User: The target is the protein component of ribonuclease P, from the Bacteroidota/Chlorobiota group: MAALQEQALSGGGPRGTNRLPRAFRLRRQRLIRPLFDRSRTDVGTIAKGCVRLLYRIVPRCEVGVNVPVQVGFSAGRQARRAVVRNRIRRLLRETYRLHQHPLVALFRNRSDTLTLMILYRADPAAARECIRRDLPRALQRLTEQLKNTLLEG
The starting binder is a nanobody: QVQLQESGGGLVQAGGSLRLSCTASGRTDDIETMGWFRQAPGKEREFVATVELDNGGTDYADSVKGRFTISRDNAKNTVYLQMNSLKPEDTAVYYCAASDLNVNDLEELFDYWGQGTQVTVSS

A model of the two together, with the target as the first chain:
């Protein structure tokens, strides 16, 4: 009971386990560029409404940090102004942070890391409602697909 | 917030040279890559060159390799594009761009953009 209460308090608090520390951010070209290479067979894709996920499973020694998931966010190609692009990336990040836990749990005790890029692919004006609807569904779909993949491996 | 300011555009004869500058201001601590894209009339914006700010690594579009050189001055938060042997096909608005990721030709990962500077190459 006490451990569950501590988890609930940490998860609900302002700076609890929902933070996205620097080590969890996908930032390096050698990890990012493969995700956009359509000729690769080790990159998966999920599209749900206004979001697209690009993902690849990478040994932790190649990632260089011991984390279960590294995630990046892109406002896509439609928004041109930095203010709008930053708002979209914040919406993606905040929504991911709140819904990350089932996905992170799959990789917590493994020797590999999920590298994940989350792209917004719709009208910038629709971003708030669309991201809140579609990103949680995309993450759920990804979690289900990865459970199947990891059972086969 | 990051702001990018380009300078150095203009009109030049074919075979000539121009040097573009782009200075970053604001919250620049997290910027990892700066570079240049260009857009000719009626065409999509295309990658020209990038430089990674921490290690100096560069990348170029095939169409400009050997003619253009990107460089950086981290003390001034400035990147330069030296454009030599200019051709009429190089006529475009040139945009400075920056990313907090170490990326190269992936336009959708550049979140900070300048207003653009016109380069016109006459034949």
């Amino acid at each position: 009971m006490a451990a569950l209460q501590e988890q609930a308090l940490s998860g609900g608090g302002p700076r609890g386990t929902n933070r996205l520390p620097r080590a969890f951010r996908l930032r390096r070209q050698r990890l990012i560029r493969p995700l956009f290479d359509r000729s690769r067979t080790d990159v998966g894709t999920i599209a749900k409404g206004c979001v697209r996920l690009l993902y690849r499973i990478v040994p932790r020694c190649e990632v260089g940090v011991n984390v279960p998931v590294q995630v990046g966010f892109s406002a896509g190609r439609q928004a041109r102004r930095a203010v709008v692009r930053n708002r979209i990336r914040r919406l993606l990040r905040e929504t991911y942070r709140l819904h990350q836990h089932p996905l992170v749990a799959l990789f917590r005790n493994r020797s590999d890391t999920l590298t994940l890029m989350i792209l917004y692919r719709a009208d910038p004006a629709a971003a708030r409602e669309c991201i809140r609807r579609d990103l949680p569904r995309a993450l759920q779909r990804l979690t289900e697909q990865l459970k199947n993949t990891l059972l086969e491996g | 917030q990051v702001q990018l300011q380009e300078s150095g555009g203009g009109l030049v004869q074919a075979g000539g040279s121009l040097r573009l500058s782009c200075t970053a201001s604001g919250r620049t601590d997290d910027i990892e890559t700066m570079g240049w894209f260009r857009q000719a009339p009626g065409k999509e914006r295309e990658f020209v060159a990038t430089v990674e700010l921490d290690n100096g690594g560069t990348d170029y579009a095939d169409s400009v390799k050997g003619r253009f050189t990107i460089s950086r001055d981290n003390a001034k938060n400035t990147v330069y594009l030296q454009m030599n042997s200019l051709k009429p096909e190089d006529t475009a608005v040139y945009y400075c761009a920056a990313s907090d990721l170490n990326v190269n030709d992936l336009e959708e990962l550049f979140d900070y953009w300048g207003q653009g500077t016109q380069v016109t190459v006459s034949s």
Where do they meet?

Expert: The site is rich in arginine, including target R27, R28, R33, R85 and R89, with a hydrophobic patch at I32, F36 and M117. The nanobody reaches it mainly through its CDR3 loop. Numbering is sequential along each chain, with no antibody scheme. All structures and binding changes here are computed rather than measured, reflecting how a model judges each variant's predicted interface.

User: What does L106I do in CDR3, where the leucine rests against target F36?

Expert: The modelled interface improves, and the edit is kept. Isoleucine still meets F36, while binder Y112 gains a hydrogen bond to target R89. Branching nearer the backbone may fit this aromatic surface better.

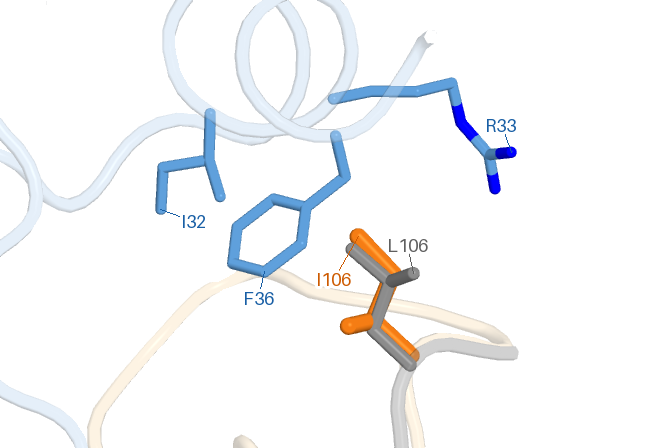
L106I is shown with the old side chain in gray, the new one in orange, and target I32, R33 and F36 in blue. Here and below, any dashes link polar atoms that lie close in one sampled model; the text follows the consensus of the predictions, so the two can differ.

User: What about E52R in CDR2 together with V103I in CDR3? E52 grazes target Q29, and V103 contacts target I32.

Expert: Predicted binding is stronger, so both carry forward. R52 remains at the fringe of Q29, and I103 stays against I32, though the new Y112 hydrogen bond disappears. Isoleucine may fill the hydrophobic patch more fully, but neither edit can be credited alone.

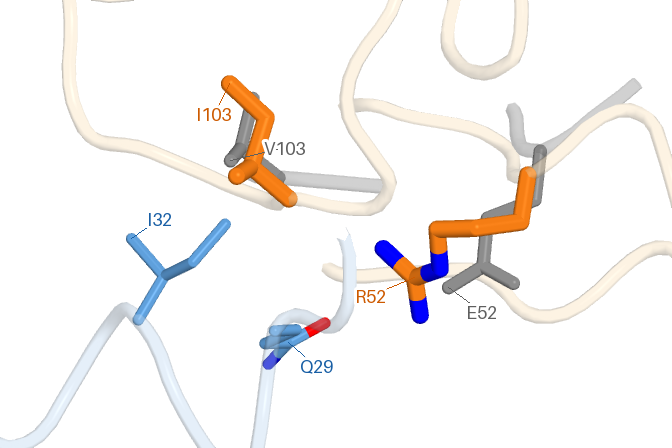
V103I and E52R are shown with target Q29 and I32.

User: D100 in CDR3 has a salt bridge to target R89 and a backbone hydrogen bond to target R27. How does D100E fare?

Expert: Predicted binding is about the same, and D100 stays. Glutamate retains both interactions, suggesting room for a longer acid. Elsewhere, binder D30 loses a salt bridge to target R22.

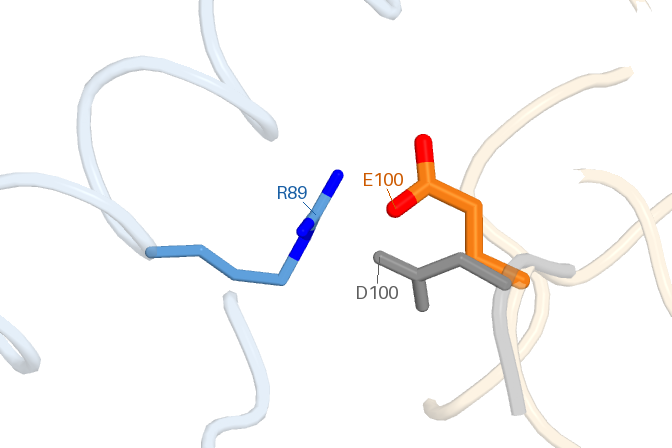
D100E is shown beside target R89.

User: And E108Y? This CDR3 glutamate touches target F36, hydrogen-bonds to S74 and R85, and pairs with R121.

Expert: The variant is a poorer predicted binder and is dropped. Tyrosine lies against target F36, G76 and R77, with backbone bonds to S74 and R85. The added surface probably cannot replace the lost R121 salt bridge and side-chain bond to S74.

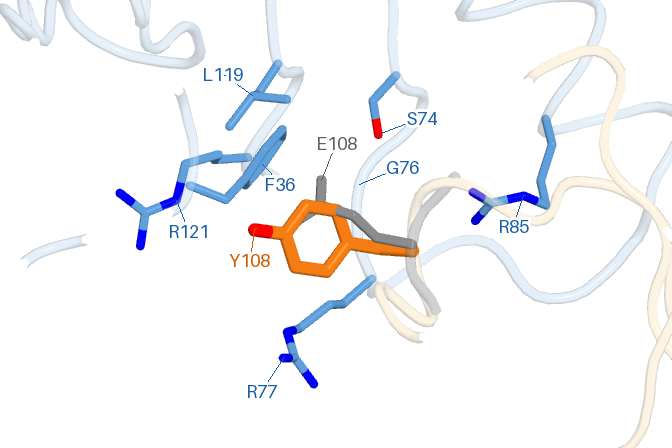
E108Y is shown among target F36, S74, G76, R77, R85, L119 and R121.

User: N102 in CDR3 bonds backbone to backbone with target R27 and Q29. What happens with N102E?

Expert: It is computed to be favorable and joins the best design so far. Glutamate preserves those bonds and settles against target R28, forming a salt bridge. That charge pairing likely helps, although binder D30 and E107 lose their own salt bridges. Binder Q1 also gains a hydrogen bond to target N86.

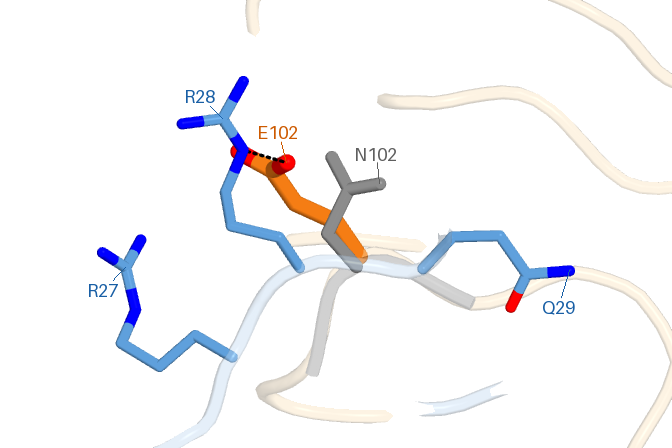
N102E is shown with target R27, R28 and Q29.

User: Nearby, N104 leans on target Q29 and bonds to it through the backbone. What does N104H change?

Expert: The modelled interface is essentially unchanged, so the edit is left out. Histidine keeps both contacts and apparently adds nothing useful, while binder L101 loses touch with target I32.

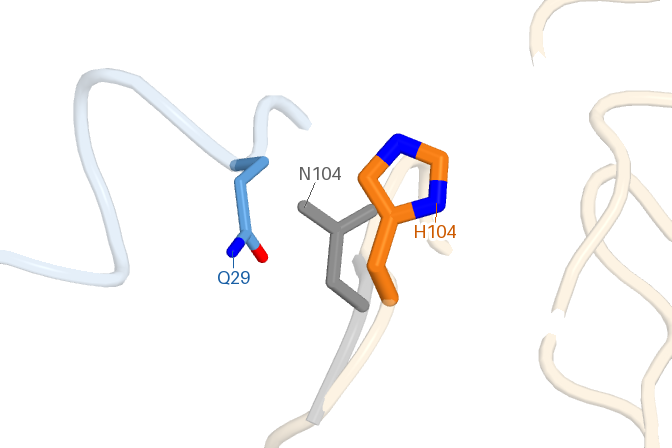
N104H is shown beside target Q29.

User: How about I103V with L109V? In CDR3, I103 contacts target I32, and L109 contacts target F36 and S74.

Expert: Predicted binding is much weaker, and neither edit is kept. V103 still reaches I32, but V109 only brushes target F36, S74 and M117, and binder E108 loses its bridge to target R121. Poorer filling at 109 is a plausible cause, though the pair does not isolate it.

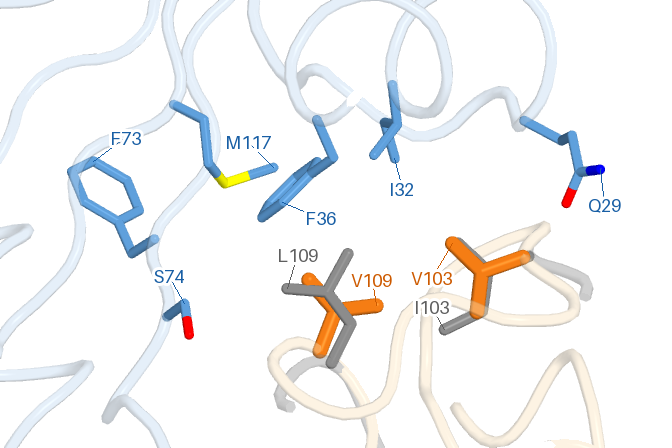
L109V and I103V are shown with target Q29, I32, F36, F73, S74 and M117.

User: What of E32D with N104R? E32 in CDR1 forms salt bridges with target R22 and R27, while N104 sits against target Q29.

Expert: Together they are predicted to improve binding, and both are retained. D32 keeps only the R27 bridge, and R104 makes the same Q29 contacts as asparagine. The contacts do not explain the gain or show which edit supplies it.

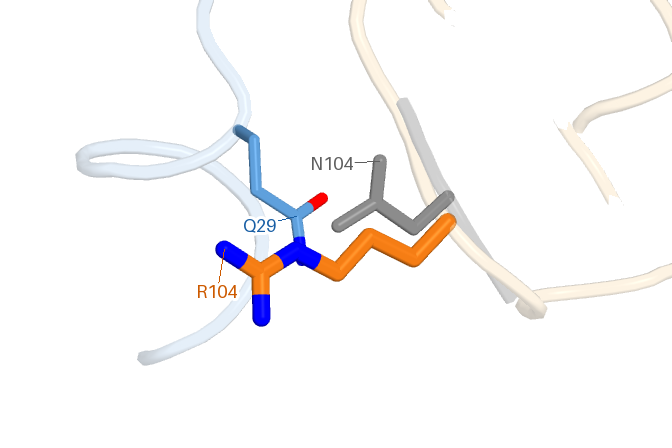
N104R is shown beside target Q29.

User: In CDR3, D105 pairs with target R33, and Y112 lies against target A82 and N86. What do D105S and Y112V do together?

Expert: The modelled interface deteriorates sharply, so both are discarded. Serine has no stable target contact, and valine only skims A82. The lost salt bridge, the lost aromatic packing or both could be responsible.

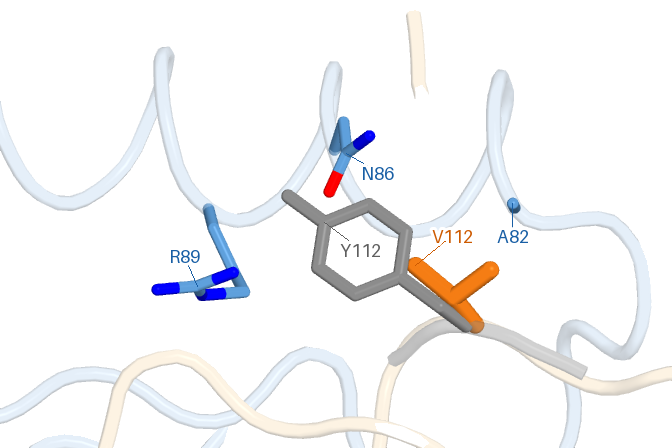
Y112V is shown with target A82, N86 and R89.

User: What if I106L restores the original leucine against target F36?

Expert: Predicted binding is weaker than for the best design so far, so I106 stays. Leucine still touches F36, but binder E108 loses its side-chain hydrogen bond to target S74. This agrees with the earlier swap and suggests that shape here helps position the loop.

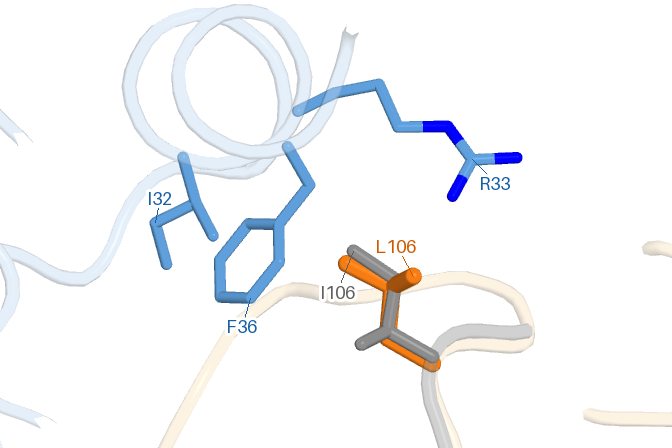
I106L is shown with target I32, R33 and F36.

User: How does D100Y fare, replacing the aspartate paired with target R89?

Expert: It is computed to be unfavorable and is set aside. Tyrosine rests against R89 and hydrogen-bonds to the backbone of target F73, but these contacts seem to be worth less than the salt bridge.

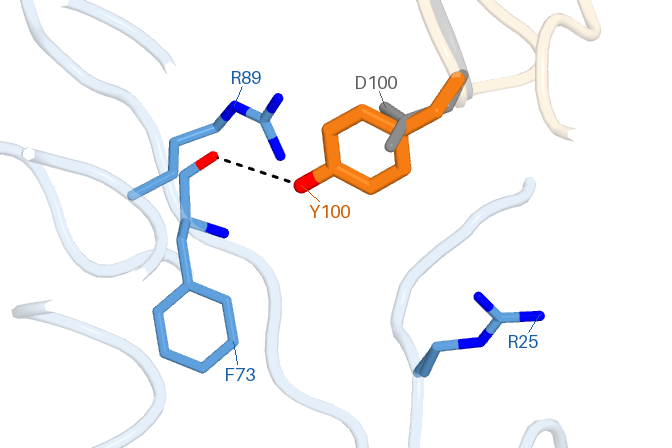
D100Y is shown with target R25, F73 and R89.

User: And D100E on the current design, where D100 still pairs with target R89?

Expert: Again predicted binding hardly moves, and D100 remains. This time glutamate makes a backbone bond to target R27 but lacks the R89 bridge. Negative charge near these arginines may therefore matter more than that particular pairing, which would also fit the tyrosine result.

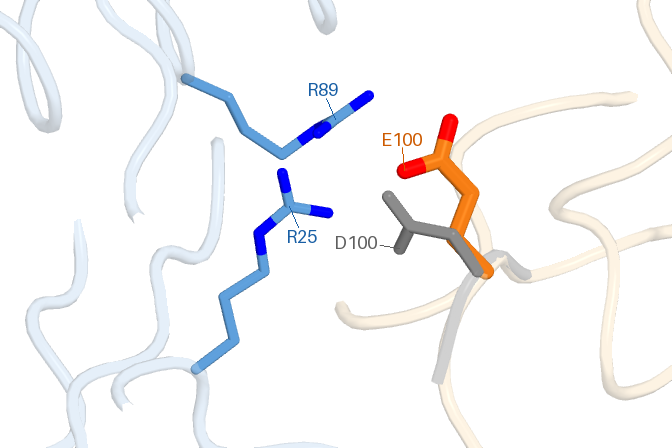
D100E is shown with target R25 and R89.

User: E108 hydrogen-bonds to target S74 and R85 and forms a salt bridge with R121. What does E108N do?

Expert: It gives a far poorer predicted binder and is rejected. Asparagine keeps the backbone bonds and touches target G76 and R77, but loses the R121 bridge and the side-chain bond to S74. As with tyrosine here, losing a well-placed carboxylate is the likely cost.

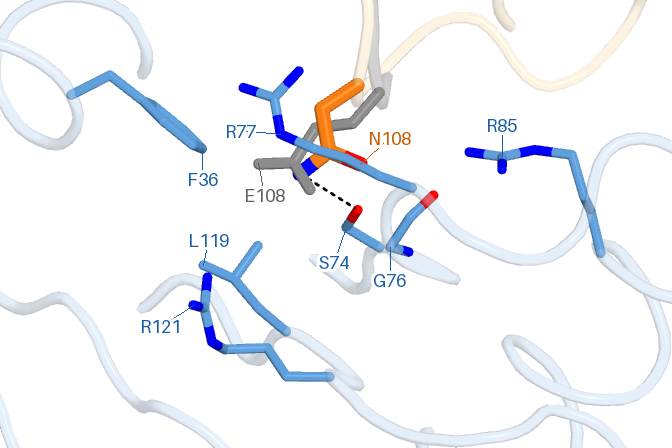
E108N is shown among target F36, S74, G76, R77, R85, L119 and R121.

User: What about I106Y, where isoleucine meets target F36?

Expert: It is predicted to impair binding greatly, so isoleucine is retained. Tyrosine still contacts F36, but binder E102 loses its bridge to target R28, and binder E102 and R104 each lose a hydrogen bond to target Q29. The bulky ring may displace the neighboring stretch of loop.

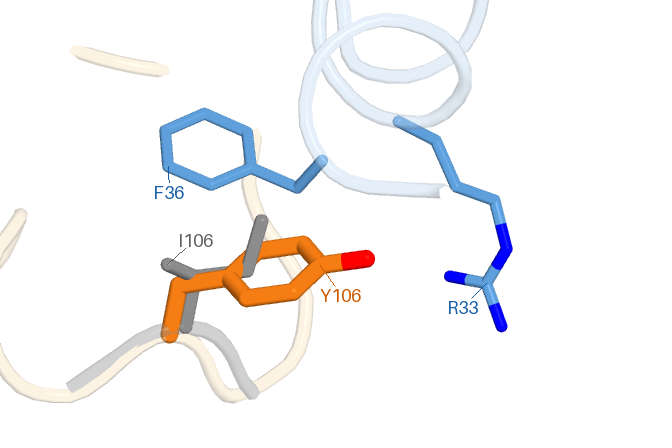
I106Y is shown with target R33 and F36.

User: D111 in CDR3 lies against target R85 and R89, with salt bridges to both. What follows from D111F?

Expert: The modelled interface deteriorates, and D111 stays. Phenylalanine touches R89 and makes a backbone bond to R85, but both bridges vanish, as does that between binder E102 and target R28. An acid appears to suit these arginines better than a neutral ring.

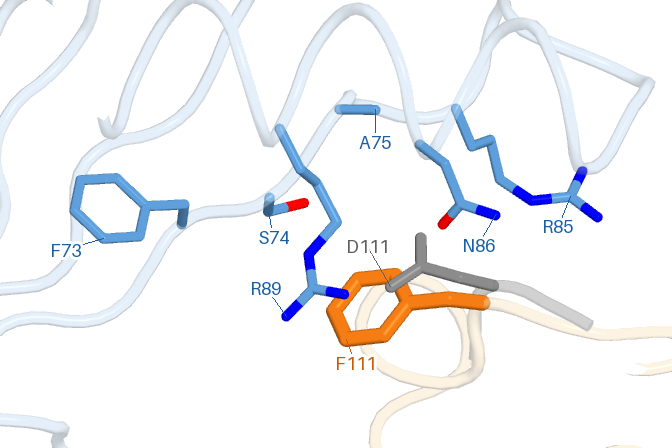
D111F is shown among target F73, S74, A75, R85, N86 and R89.

User: And D105W, at the aspartate paired with target R33?

Expert: Predicted binding is far weaker, and the edit is dropped. Tryptophan finds no lasting target contact, and binder E102 loses its bridge to target R28. This single edit suggests that the R33 pairing matters, though the added bulk may also hurt.

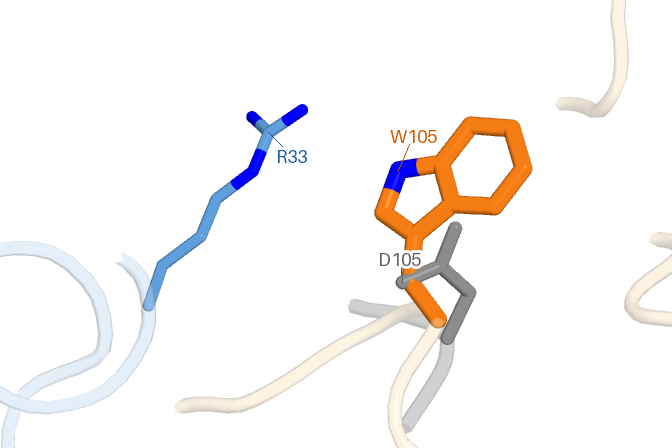
D105W is shown beside target R33.

User: Which design is best overall?

Expert: The one carrying E32D, E52R, N102E, V103I, N104R and L106I: QVQLQESGGGLVQAGGSLRLSCTASGRTDDIDTMGWFRQAPGKEREFVATVRLDNGGTDYADSVKGRFTISRDNAKNTVYLQMNSLKPEDTAVYYCAASDLEIRDIEELFDYWGQGTQVTVSS
It is a far better predicted binder than the start, and its interface is modelled with confidence.

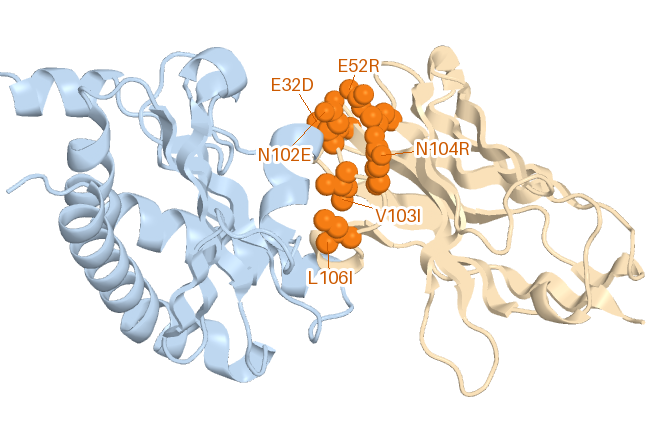
The whole final complex is shown with the target in pale blue, the binder in pale orange, and side chains that differ from the start as orange spheres.

User: What does this target want from a binder?

Expert: The predictions favor a CDR3 with acids around an aliphatic center. Binder E102 pairs with target R28, D105 with R33, E108 with R121, and D111 with R85 and R89. Position 100, near target R89, accepts either acid. In the center, binder L101 and I103 cover target I32, while I106 and L109 cover F36, with isoleucine preferred at 106.

The support for binder D32, R52, I103 and R104, and for keeping L109 and Y112, comes only from paired edits, so their individual value is uncertain. The predictions argue against neutral replacements for the acids at 100, 105, 108 and 111, against a bulky ring at 106, and against shrinking 103 and 109 together.